Engineer: The target is the DIX domain of Axin-like protein 1 from Caenorhabditis briggsae. Its site spans an exposed strand, the loop leading into it, and a nearby helix and loop.

Target sequence: EIQKLTVELRYENDVPMVAKISANQSVTLRYFRHLFGLHYSDNCRFFFKSTCEDGSAHYQWTLLFQDDDILPVFQNRITAICRMCP

Starting minibinder sequence: NVASIKRVPVLGDTLALYFDKNGDLLAVKLIDENGNVVDEAEFPPVKPEEIRVEVYLRMPDGKLVKLGTLVERQARIVFRILFRLQVRAARARQ

This is the structural model for those sequences.
Amino acid sequence: EIQKLTVELRYENDVPMVAKISANQSVTLRYFRHLFGLHYSDNCRFFFKSTCEDGSAHYQWTLLFQDDDILPVFQNRITAICRMCP
Amino acid sequence: NVASIKRVPVLGDTLALYFDKNGDLLAVKLIDENGNVVDEAEFPPVKPEEIRVEVYLRMPDGKLVKLGTLVERQARIVFRILFRLQVRAARARQ
């Protein structure tokens, strides 16, 4: 039995691209870039839906930028927004 | 040796995915509203040891449309084509 993790990436407010991957281990930003073919020259910022630690909201958007960052999982999926840097 | 073609409308264009009889992706094309191929890739044969991922688009109604079960290198290129389309579409709206 293989457990699947849903990873979703949306560019701004456009069409989300989704991959379901085998999730036996944490997902790094490095792997995420590799999965979606994202190059550093694209100059994107990535915001990930994550648990709001103090419970003041149902979720929050966390900016991550280091390749070794572990991506937050919220409601059994990784949900990301890509925004272009100015 | 194309055995099937999946066509998915995306932002006014059509994403066409070409599969062989084993369900392995052979090629992908992005076709604009005038029928012109504006982006494309062809893929070498898949090896059994290559890791596969299920790839989808989430449509405006919230439903997932499956593009295929692809090896990671193929998924990467398909996602890259879709990313470029979305950037172009966003800039055209400005």
């Amino acid at each position: 039995e293989i457990q699947k993790l849903t990873v979703e990436l949306r560019y701004e407010n456009d069409v989300p691209m989704v991959a379901k991957i085998s999730a036996n281990q944490s997902v790094t930003l490095r792997y995420f870039r590799h999965l979606f073919g994202l190059h550093y020259s694209d100059n994107c910022r990535f915001f990930f839906k994550s648990t709001c630690e103090d419970g003041s909201a149902h979720y929050q958007w966390t900016l991550l930028f280091q390749d070794d960052d572990i991506l937050p999982v919220f409601q059994n999926r990784i949900t990301a927004i890509c925004r272009m840097c100015p | 040796n194309v055995a099937s073609i999946k066509r998915v409308p995306v932002l006014g264009d059509t994403l066409a995915l070409y599969f062989d009889k084993n369900g392995d992706l052979l090629a992908v094309k992005l076709i604009d509203e005038n029928g012109n191929v504006v982006d494309e890739a062809e893929f070498p044969p898949v090896k059994p040891e290559e890791i596969r991922v299920e790839v989808y688009l989430r449509m405006p109604d919230g439903k997932l449309v499956k593009l295929g079960t692809l090896v990671e290198r193929q998924a990467r290129i398909v996602f890259r084509i879709l990313f470029r389309l979305q950037v172009r579409a966003a800039r055209a709206r400005q």

Analyst: The binder pairs its fifth strand with the target backbone at P16, V18 and K20, and lays its helix across a surface running from target Y31 to Y11. All structures and binding changes here are computed rather than measured.

Engineer: Take L57A/I77R/Q86Y. Binder L57 rests on target V15 and M17, I77 has no steady partner, and Q86 touches target Y11, D14 and V15, hydrogen bonding to the V15 backbone. Is this mutant worse at binding than the starting design?

Analyst: Yes, it is predicted to be worse. A57 only grazes target P16, while Y86 meets target Y11, D14 and M17 without the backbone bond. Shrinking the leucine may leave a hydrophobic gap, though the replacements cannot be judged separately.

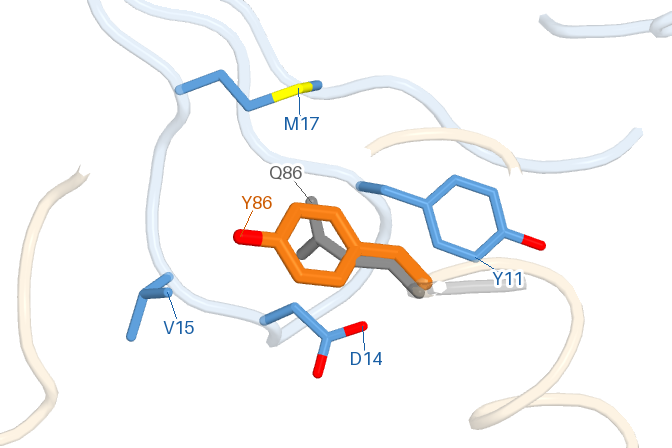
Binder Q86Y, with the old side chain gray, the new one orange, and target Y11, D14, V15 and M17 blue. Dashes in these pictures mark polar contacts in a single prediction; a bond that most other predictions lack is treated as absent in the text.

Engineer: Binder L11, in a loop, touches target V15. Does L11Y bring about stronger binding than that of the running best, still the starting design?

Analyst: No, predicted binding weakens. The tyrosine hydrogen bonds to target D14 and the V15 backbone, but binder L57 loses target V15. The new polar bonds may not repay the disturbed packing in this setting.

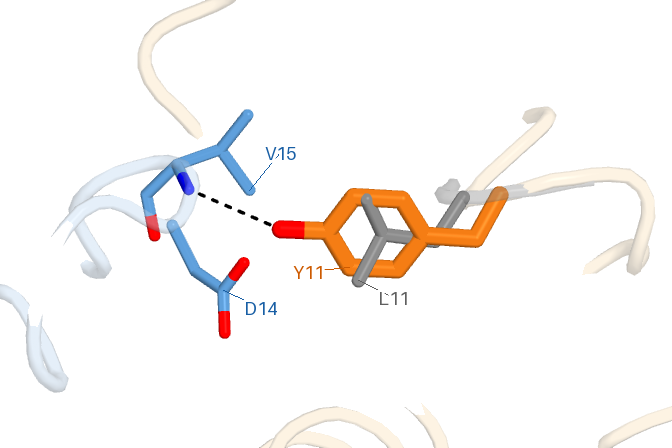
Binder L11Y beside target D14 and V15.

Engineer: On the binder helix, F79 covers target M17, V18, A19 and F36, R80 bonds to the target's G37 backbone and D42, and A90 touches target Y11. Does binding survive F79V/R80S/A90I intact?

Analyst: No, it is predicted to weaken greatly. The mutant cannot be placed reliably on the target, so its contacts are unknown. Removing a large ring and a salt bridge together plausibly unseats the helix.

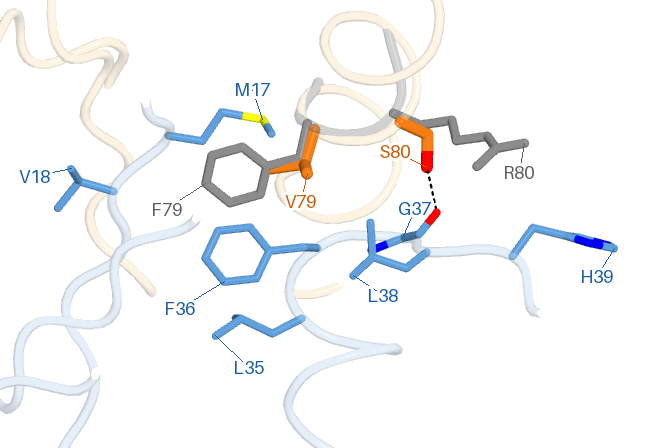
Binder F79V/R80S with target M17, V18, F36 and G37.

Engineer: Binder V10 grazes target V15, E54 pairs backbones with target K20, and Q86 meets target Y11, D14 and V15. Evaluate V10T/E54F/Q86L against the running best.

Analyst: It probably underperforms, by a wide predicted margin. T10 changes little, and F54 keeps the pairing while leaning on target K4 and K20. L86 reaches target M17 but cannot hydrogen bond to V15, and binder R80 loses its bond to target G37. Those losses may outweigh the added packing.

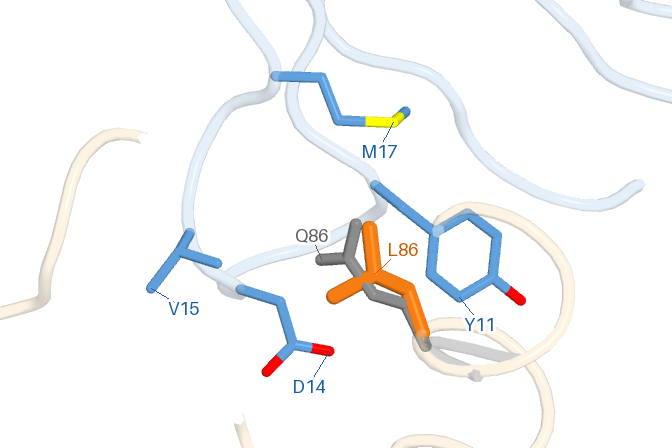
Binder Q86L among target Y11, D14, V15 and M17.

Engineer: Binder R58, on the pairing strand, holds target P16 and forms a salt bridge with target E8, but lies near target R77. Binder Q86 and A90 both touch target Y11. Is R58L/Q86F/A90R worse at binding than the running best?

Analyst: No, it is predicted to be better, and becomes the running best. L58 keeps the backbone bond and packing at target P16, F86 spreads over target Y11, D14, V15 and M17, and R90 lies along target Y11 and E12. Relieved charge repulsion and broader helix packing could both contribute, despite the lost salt bridge.

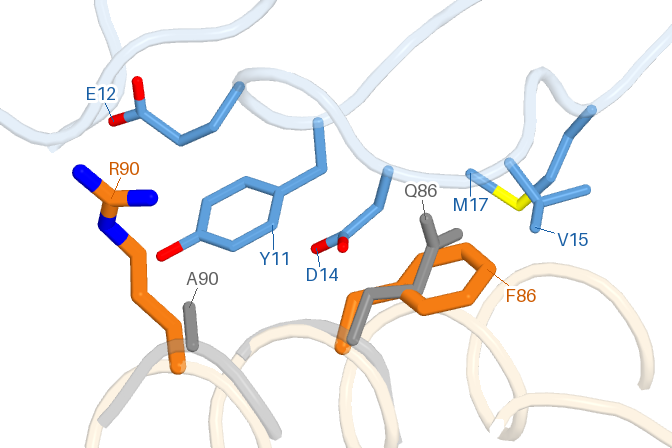
Binder Q86F/A90R with target Y11, E12, D14, V15 and M17.

Engineer: Binder F83, midway along the helix, sits among target Y11, L38, D42 and C44. Does F83N bring about stronger binding?

Analyst: No, modelled binding weakens sharply. N83 touches target Y11 and M17 and hydrogen bonds to the F36 backbone, but leaves L38, D42 and C44. Binder R80 also loses its salt bridge, and binder F86 and V87 leave target Y11. The ring probably fills a pocket and seats its neighbours in a way this small amide does not.

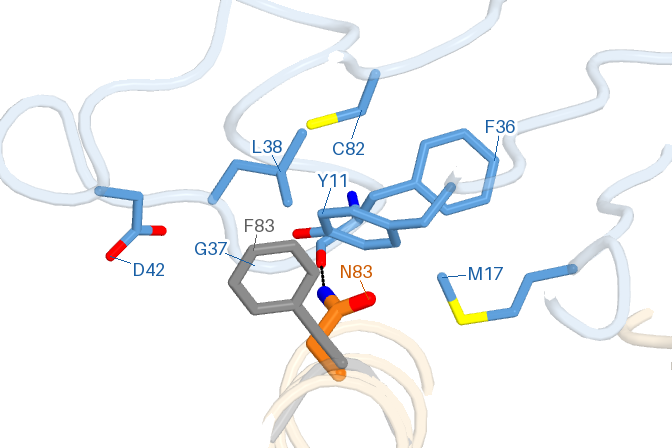
Binder F83N with target Y11, M17, F36, L38 and D42.

Engineer: Binder V53 touches target I21, L58 holds target P16, and R80 bonds to target G37, H39 and D42. Does binding survive V53E/L58M/R80Y intact?

Analyst: No, a large loss is predicted. E53 stays on target I21, M58 adds target V18, and Y80 touches target L38 and hydrogen bonds to D42. Likely costs are a charge placed against isoleucine and a neutral ring replacing arginine's salt bridge and loop bonds.

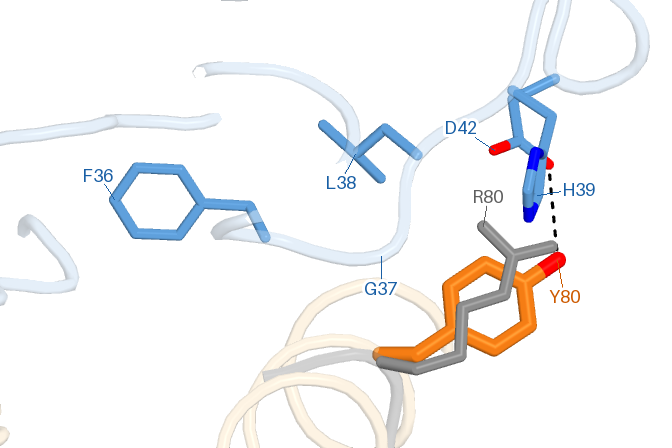
Binder R80Y beside target G37, L38, H39 and D42.

Engineer: Binder V53 again rests on target I21, F86 covers target Y11, D14, V15 and M17, and R90 meets target Y11 and E12. Evaluate how V53Y/F86Y/R90N affects the binder.

Analyst: It is expected to underperform the running best. Y53 adds target L35 and hydrogen bonds to target Y31, while binder E72 shifts from target Y31 to H34. Y86 adds a bond to the target V15 backbone, and N90 loses target E12. The shorter reach at 90 or the cost of burying hydroxyls may be responsible.

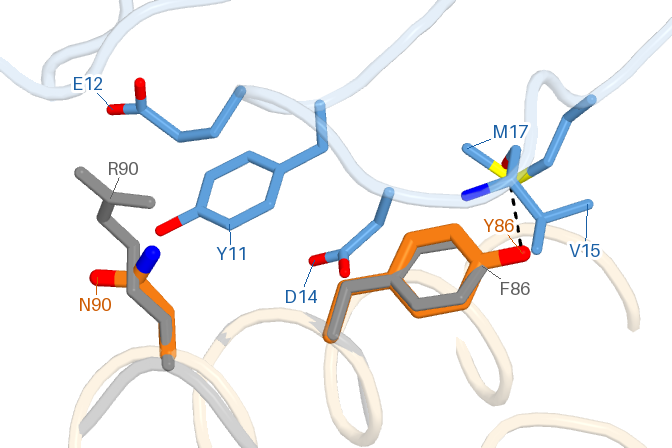
Binder F86Y/R90N with target Y11, E12, D14, V15 and M17.

Engineer: Binder L11 now only brushes target D14, and helix residues L85 and A89 have no steady target partners. Is L11Y/L85F/A89R worse at binding than the running best?

Analyst: No, the prediction is better, and all three replacements carry forward. Binder Y11 hydrogen bonds to target D14 and the V15 backbone, binder R89 and R90 both form salt bridges with D14, and F85 stays off the interface. Surrounding that acidic residue probably helps. Since L11Y alone hurts the starting design, any benefit from it seems to depend on its surroundings.

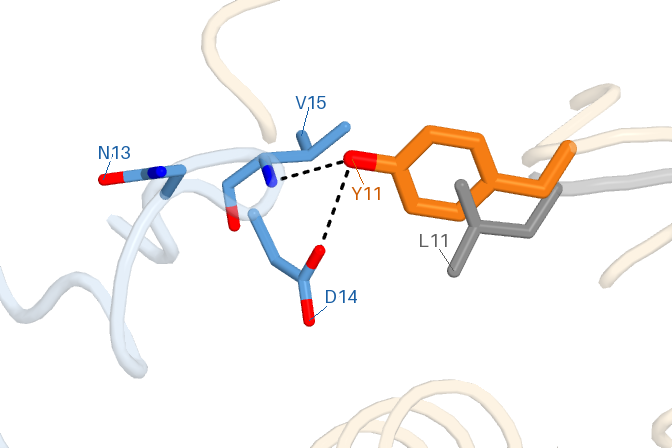
Binder L11Y beside target N13, D14 and V15.

Engineer: Binder F86, V87 and R90 all touch target Y11, with F86 also on target D14 and M17, and R90 on target E12 and D14. Does F86W/V87Y/R90L bring about stronger binding?

Analyst: No, predicted binding is far weaker. W86 keeps the same partners, Y87 moves to target M84, and L90 touches target Y11 and M84 without a salt bridge. Binder Y11 also loses its bond to target D14. Two enlarged neighbouring side chains may crowd the helix and loosen its hold on that loop.

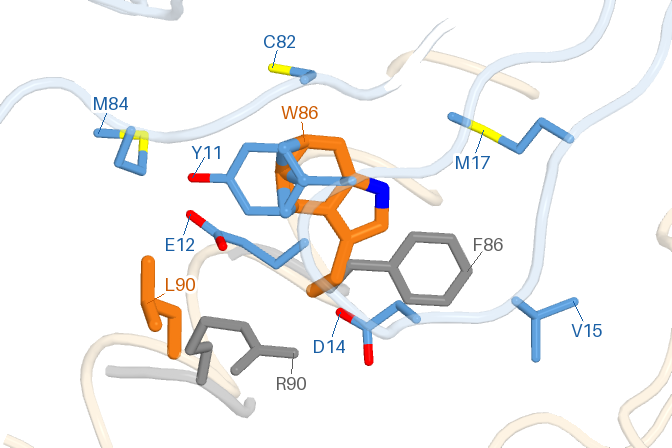
Binder F86W/R90L with target Y11, E12, D14, M17 and M84.

Engineer: Binder V53 touches target I21, F83 occupies the pocket of target Y11, L38, D42, C44 and C82, and R90 bridges to target D14. Does binding survive V53L/F83D/R90M intact?

Analyst: Yes, it is predicted to remain intact, and the running best stays. L53 makes only glancing contacts, D83 hydrogen bonds to target Y11 and Y40 and touches L38, and M90 lies on target Y11, E12 and M84. The tyrosines may accommodate the carboxylate, or the other replacements may compensate. The contrast with F83N is not fully explained.

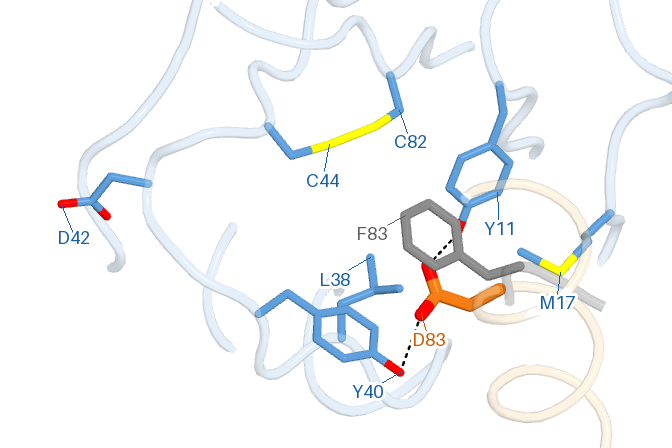
Binder F83D among target Y11, L38, Y40, D42, C44 and C82.

Engineer: Binder E54 and L58 pair with the target backbone at K20 and P16, and binder R91 skims target M84. Evaluate E54Y/L58Y/R91W against the running best.

Analyst: It probably matches it in predicted binding, and is not kept. Y54 adds packing against target K4 and K20, Y58 reaches target V18, and W91 has no steady partner. Both backbone bonds persist, which may be why these strand positions tolerate different side chains.

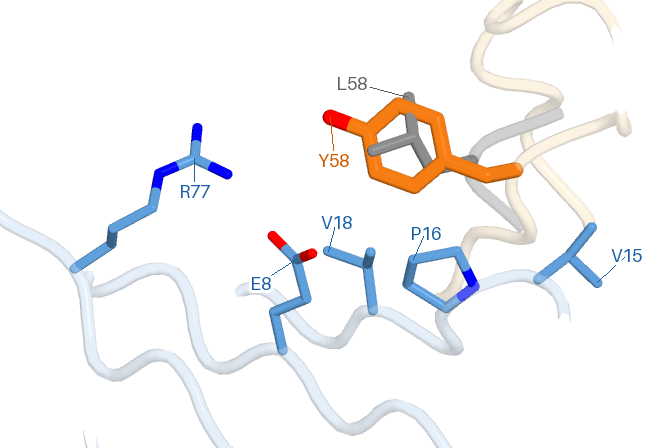
Binder L58Y with target E8, V15, P16, V18 and R77.

Engineer: Binder R76 hydrogen bonds to target H34 and touches G37, F83 fills its pocket beside target L38, and R91 skims target M84. Is R76F/F83A/R91L worse at binding?

Analyst: Yes, it is modelled as worse. F76 keeps the packing without the hydrogen bond, A83 reaches only target Y11, and L91 has no steady partner. A largely emptied pocket, with no polar bonds in exchange, is a plausible cause alongside the lost bond at 76.

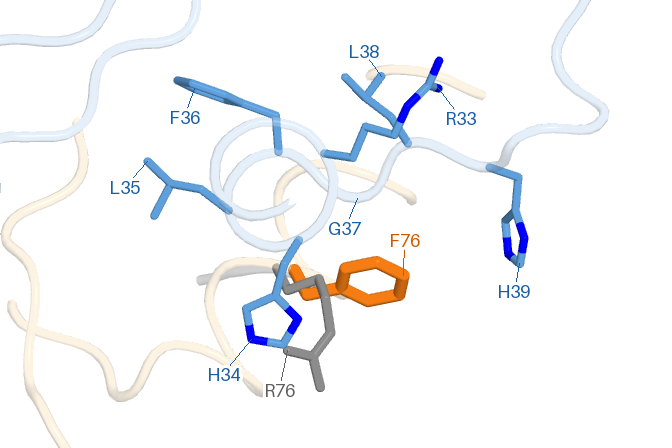
Binder R76F beside target H34, G37 and their neighbours.

Engineer: Binder M59 grazes target V15, F79 covers target M17, V18, A19 and F36, and R93 now lacks a steady partner. Does M59L/F79M/R93Y bring about stronger binding?

Analyst: No, computed binding weakens. L59 and Y93 gain no contacts, and M79 retains only target M17 and F36. A flexible methionine probably covers this hydrophobic patch less well than a flat ring, though its effect is not isolated.

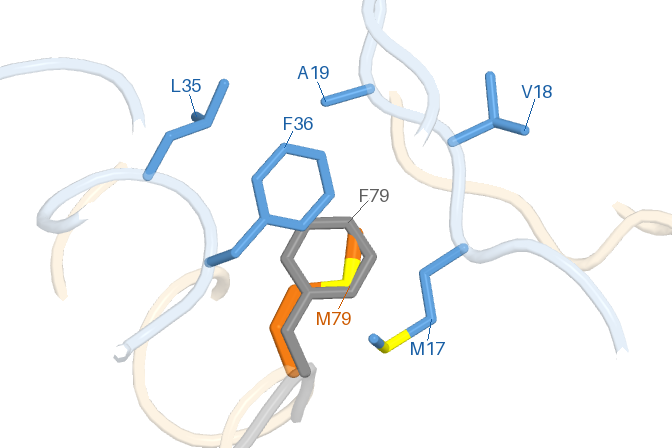
Binder F79M with target M17, V18, A19, L35 and F36.

Engineer: Binder K47 sits in a loop with no lasting target contact. Does binding survive K47S intact?

Analyst: Yes, it is predicted to hold, leaving the running best unchanged. S47 is also off the interface, which probably explains the tolerance. Binder R80 loses its bonds to target G37 and D42 in this model, so those may not be indispensable.

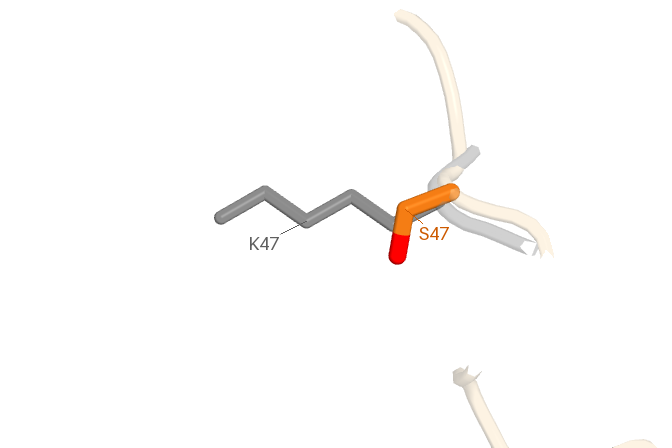
Binder K47S, with no target residue near enough to draw.

Engineer: Binder V87, on the helix, touches target Y11. Evaluate how V87L compares with the running best.

Analyst: It is expected to match it, and is not kept. L87 adds target M84. Binder R90 and R93 gain salt bridges to target E12 and D14 respectively, while binder R89 loses its own, so the exchanges may cancel.

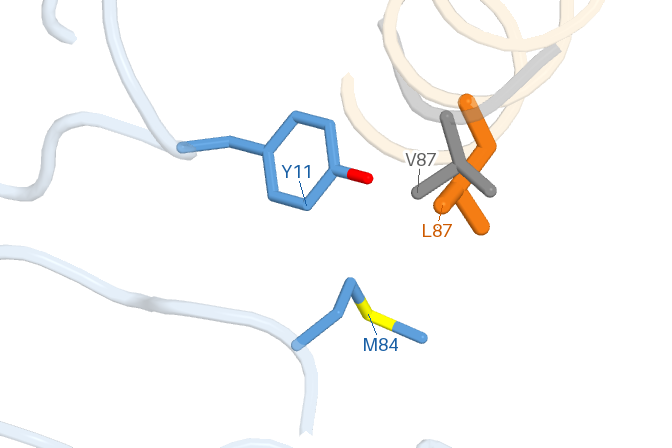
Binder V87L with target Y11 and M84.

Engineer: Binder Y11 bonds to target D14 and V15, F85 has no steady partner, and R90 meets target Y11, E12 and D14. Is Y11L/F85L/R90W worse at binding?

Analyst: Yes, though the predicted loss is slight. Binder L11 keeps the packing without the hydrogen bonds, L85 stays clear, and W90 covers target Y11, E12 and M84. Target D14 loses its salt bridges to binder positions 89 and 90 but gains one from R93, which may soften the loss.

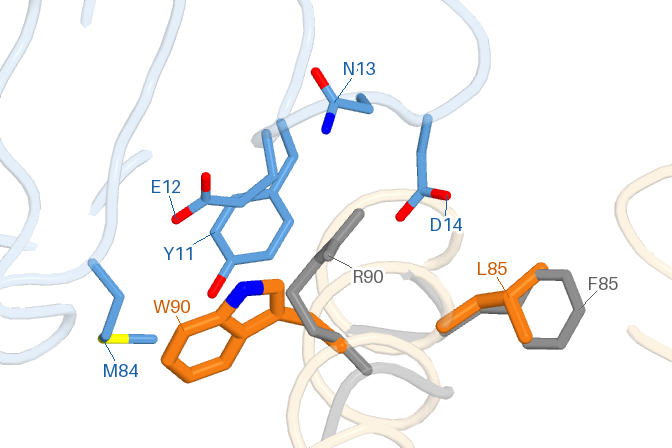
Binder R90W/F85L with target Y11, E12, N13, D14 and M84.

Engineer: Binder I77 lies on the helix without steady target contact. Does I77R alone bring about stronger binding?

Analyst: Yes, slightly stronger binding is predicted, making this the running best. Binder R77 has no steady partner either, although binder F83 adds target M17. The contacts do not clearly explain the gain, which may be indirect.

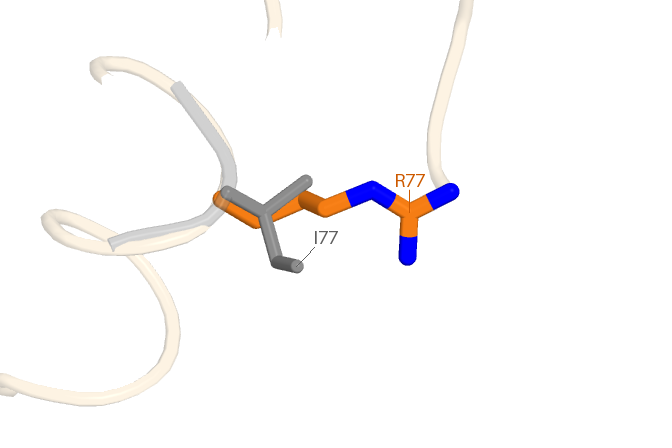
Binder I77R, with no target residue close enough to show.

Engineer: Binder N1 is off the interface, Y11 bonds to target D14 and V15, and R89 bridges to target D14. Does binding survive N1S/Y11N/R89A intact?

Analyst: Yes, it is modelled as intact, and the running best stays. S1 and A89 have no steady partners, and N11 only brushes target D14 and V15. Binder R90 also loses its bridge to D14, but R93 forms one, suggesting that nearby arginines can stand in for each other.

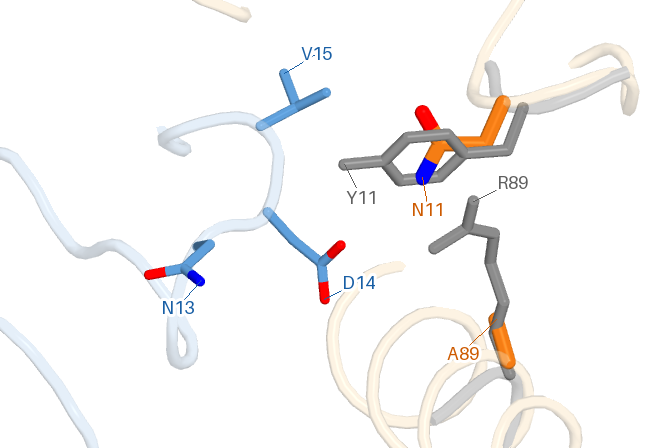
Binder Y11N/R89A beside target N13, D14 and V15.

Engineer: Which design is best overall?

Analyst: The one carrying L11Y/R58L/I77R/L85F/Q86F/A89R/A90R. It is predicted to bind far better than the start, with a confidently modelled interface.

Final sequence: NVASIKRVPVYGDTLALYFDKNGDLLAVKLIDENGNVVDEAEFPPVKPEEIRVEVYLLMPDGKLVKLGTLVERQARRVFRILFRFFVRRRRARQ

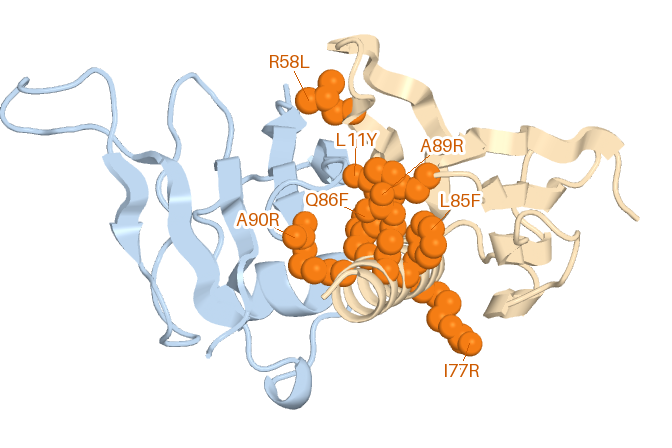
The whole final complex, with the target pale blue, the binder pale orange, and side chains that differ from the start as orange spheres.

Engineer: What does this target want from a binder?

Analyst: The predictions favor a strand paired with target P16, V18 and K20 through binder positions 54, 56 and 58. Side chains at 54 and 58 have some freedom, while Y56 and L57 supply packing. On the helix, they favor phenylalanines at 79, 83 and 86, covering the surface around target Y11, M17, F36 and L38. The direct evidence is at 83, although aspartate is tolerated there in one combination. Binder R76 and R80 suit the polar edge at target H34, H39 and D42.

Target D14 appears to suit a nearby arginine from binder position 89, 90 or 93, while tyrosine at binder 11 is optional and depends on context. The predictions argue against asparagine at binder 83 and, less directly, against shrinking 57, 79 or 83 to smaller nonpolar residues, replacing R80, placing an acid at 53, or enlarging 86 and 87 together.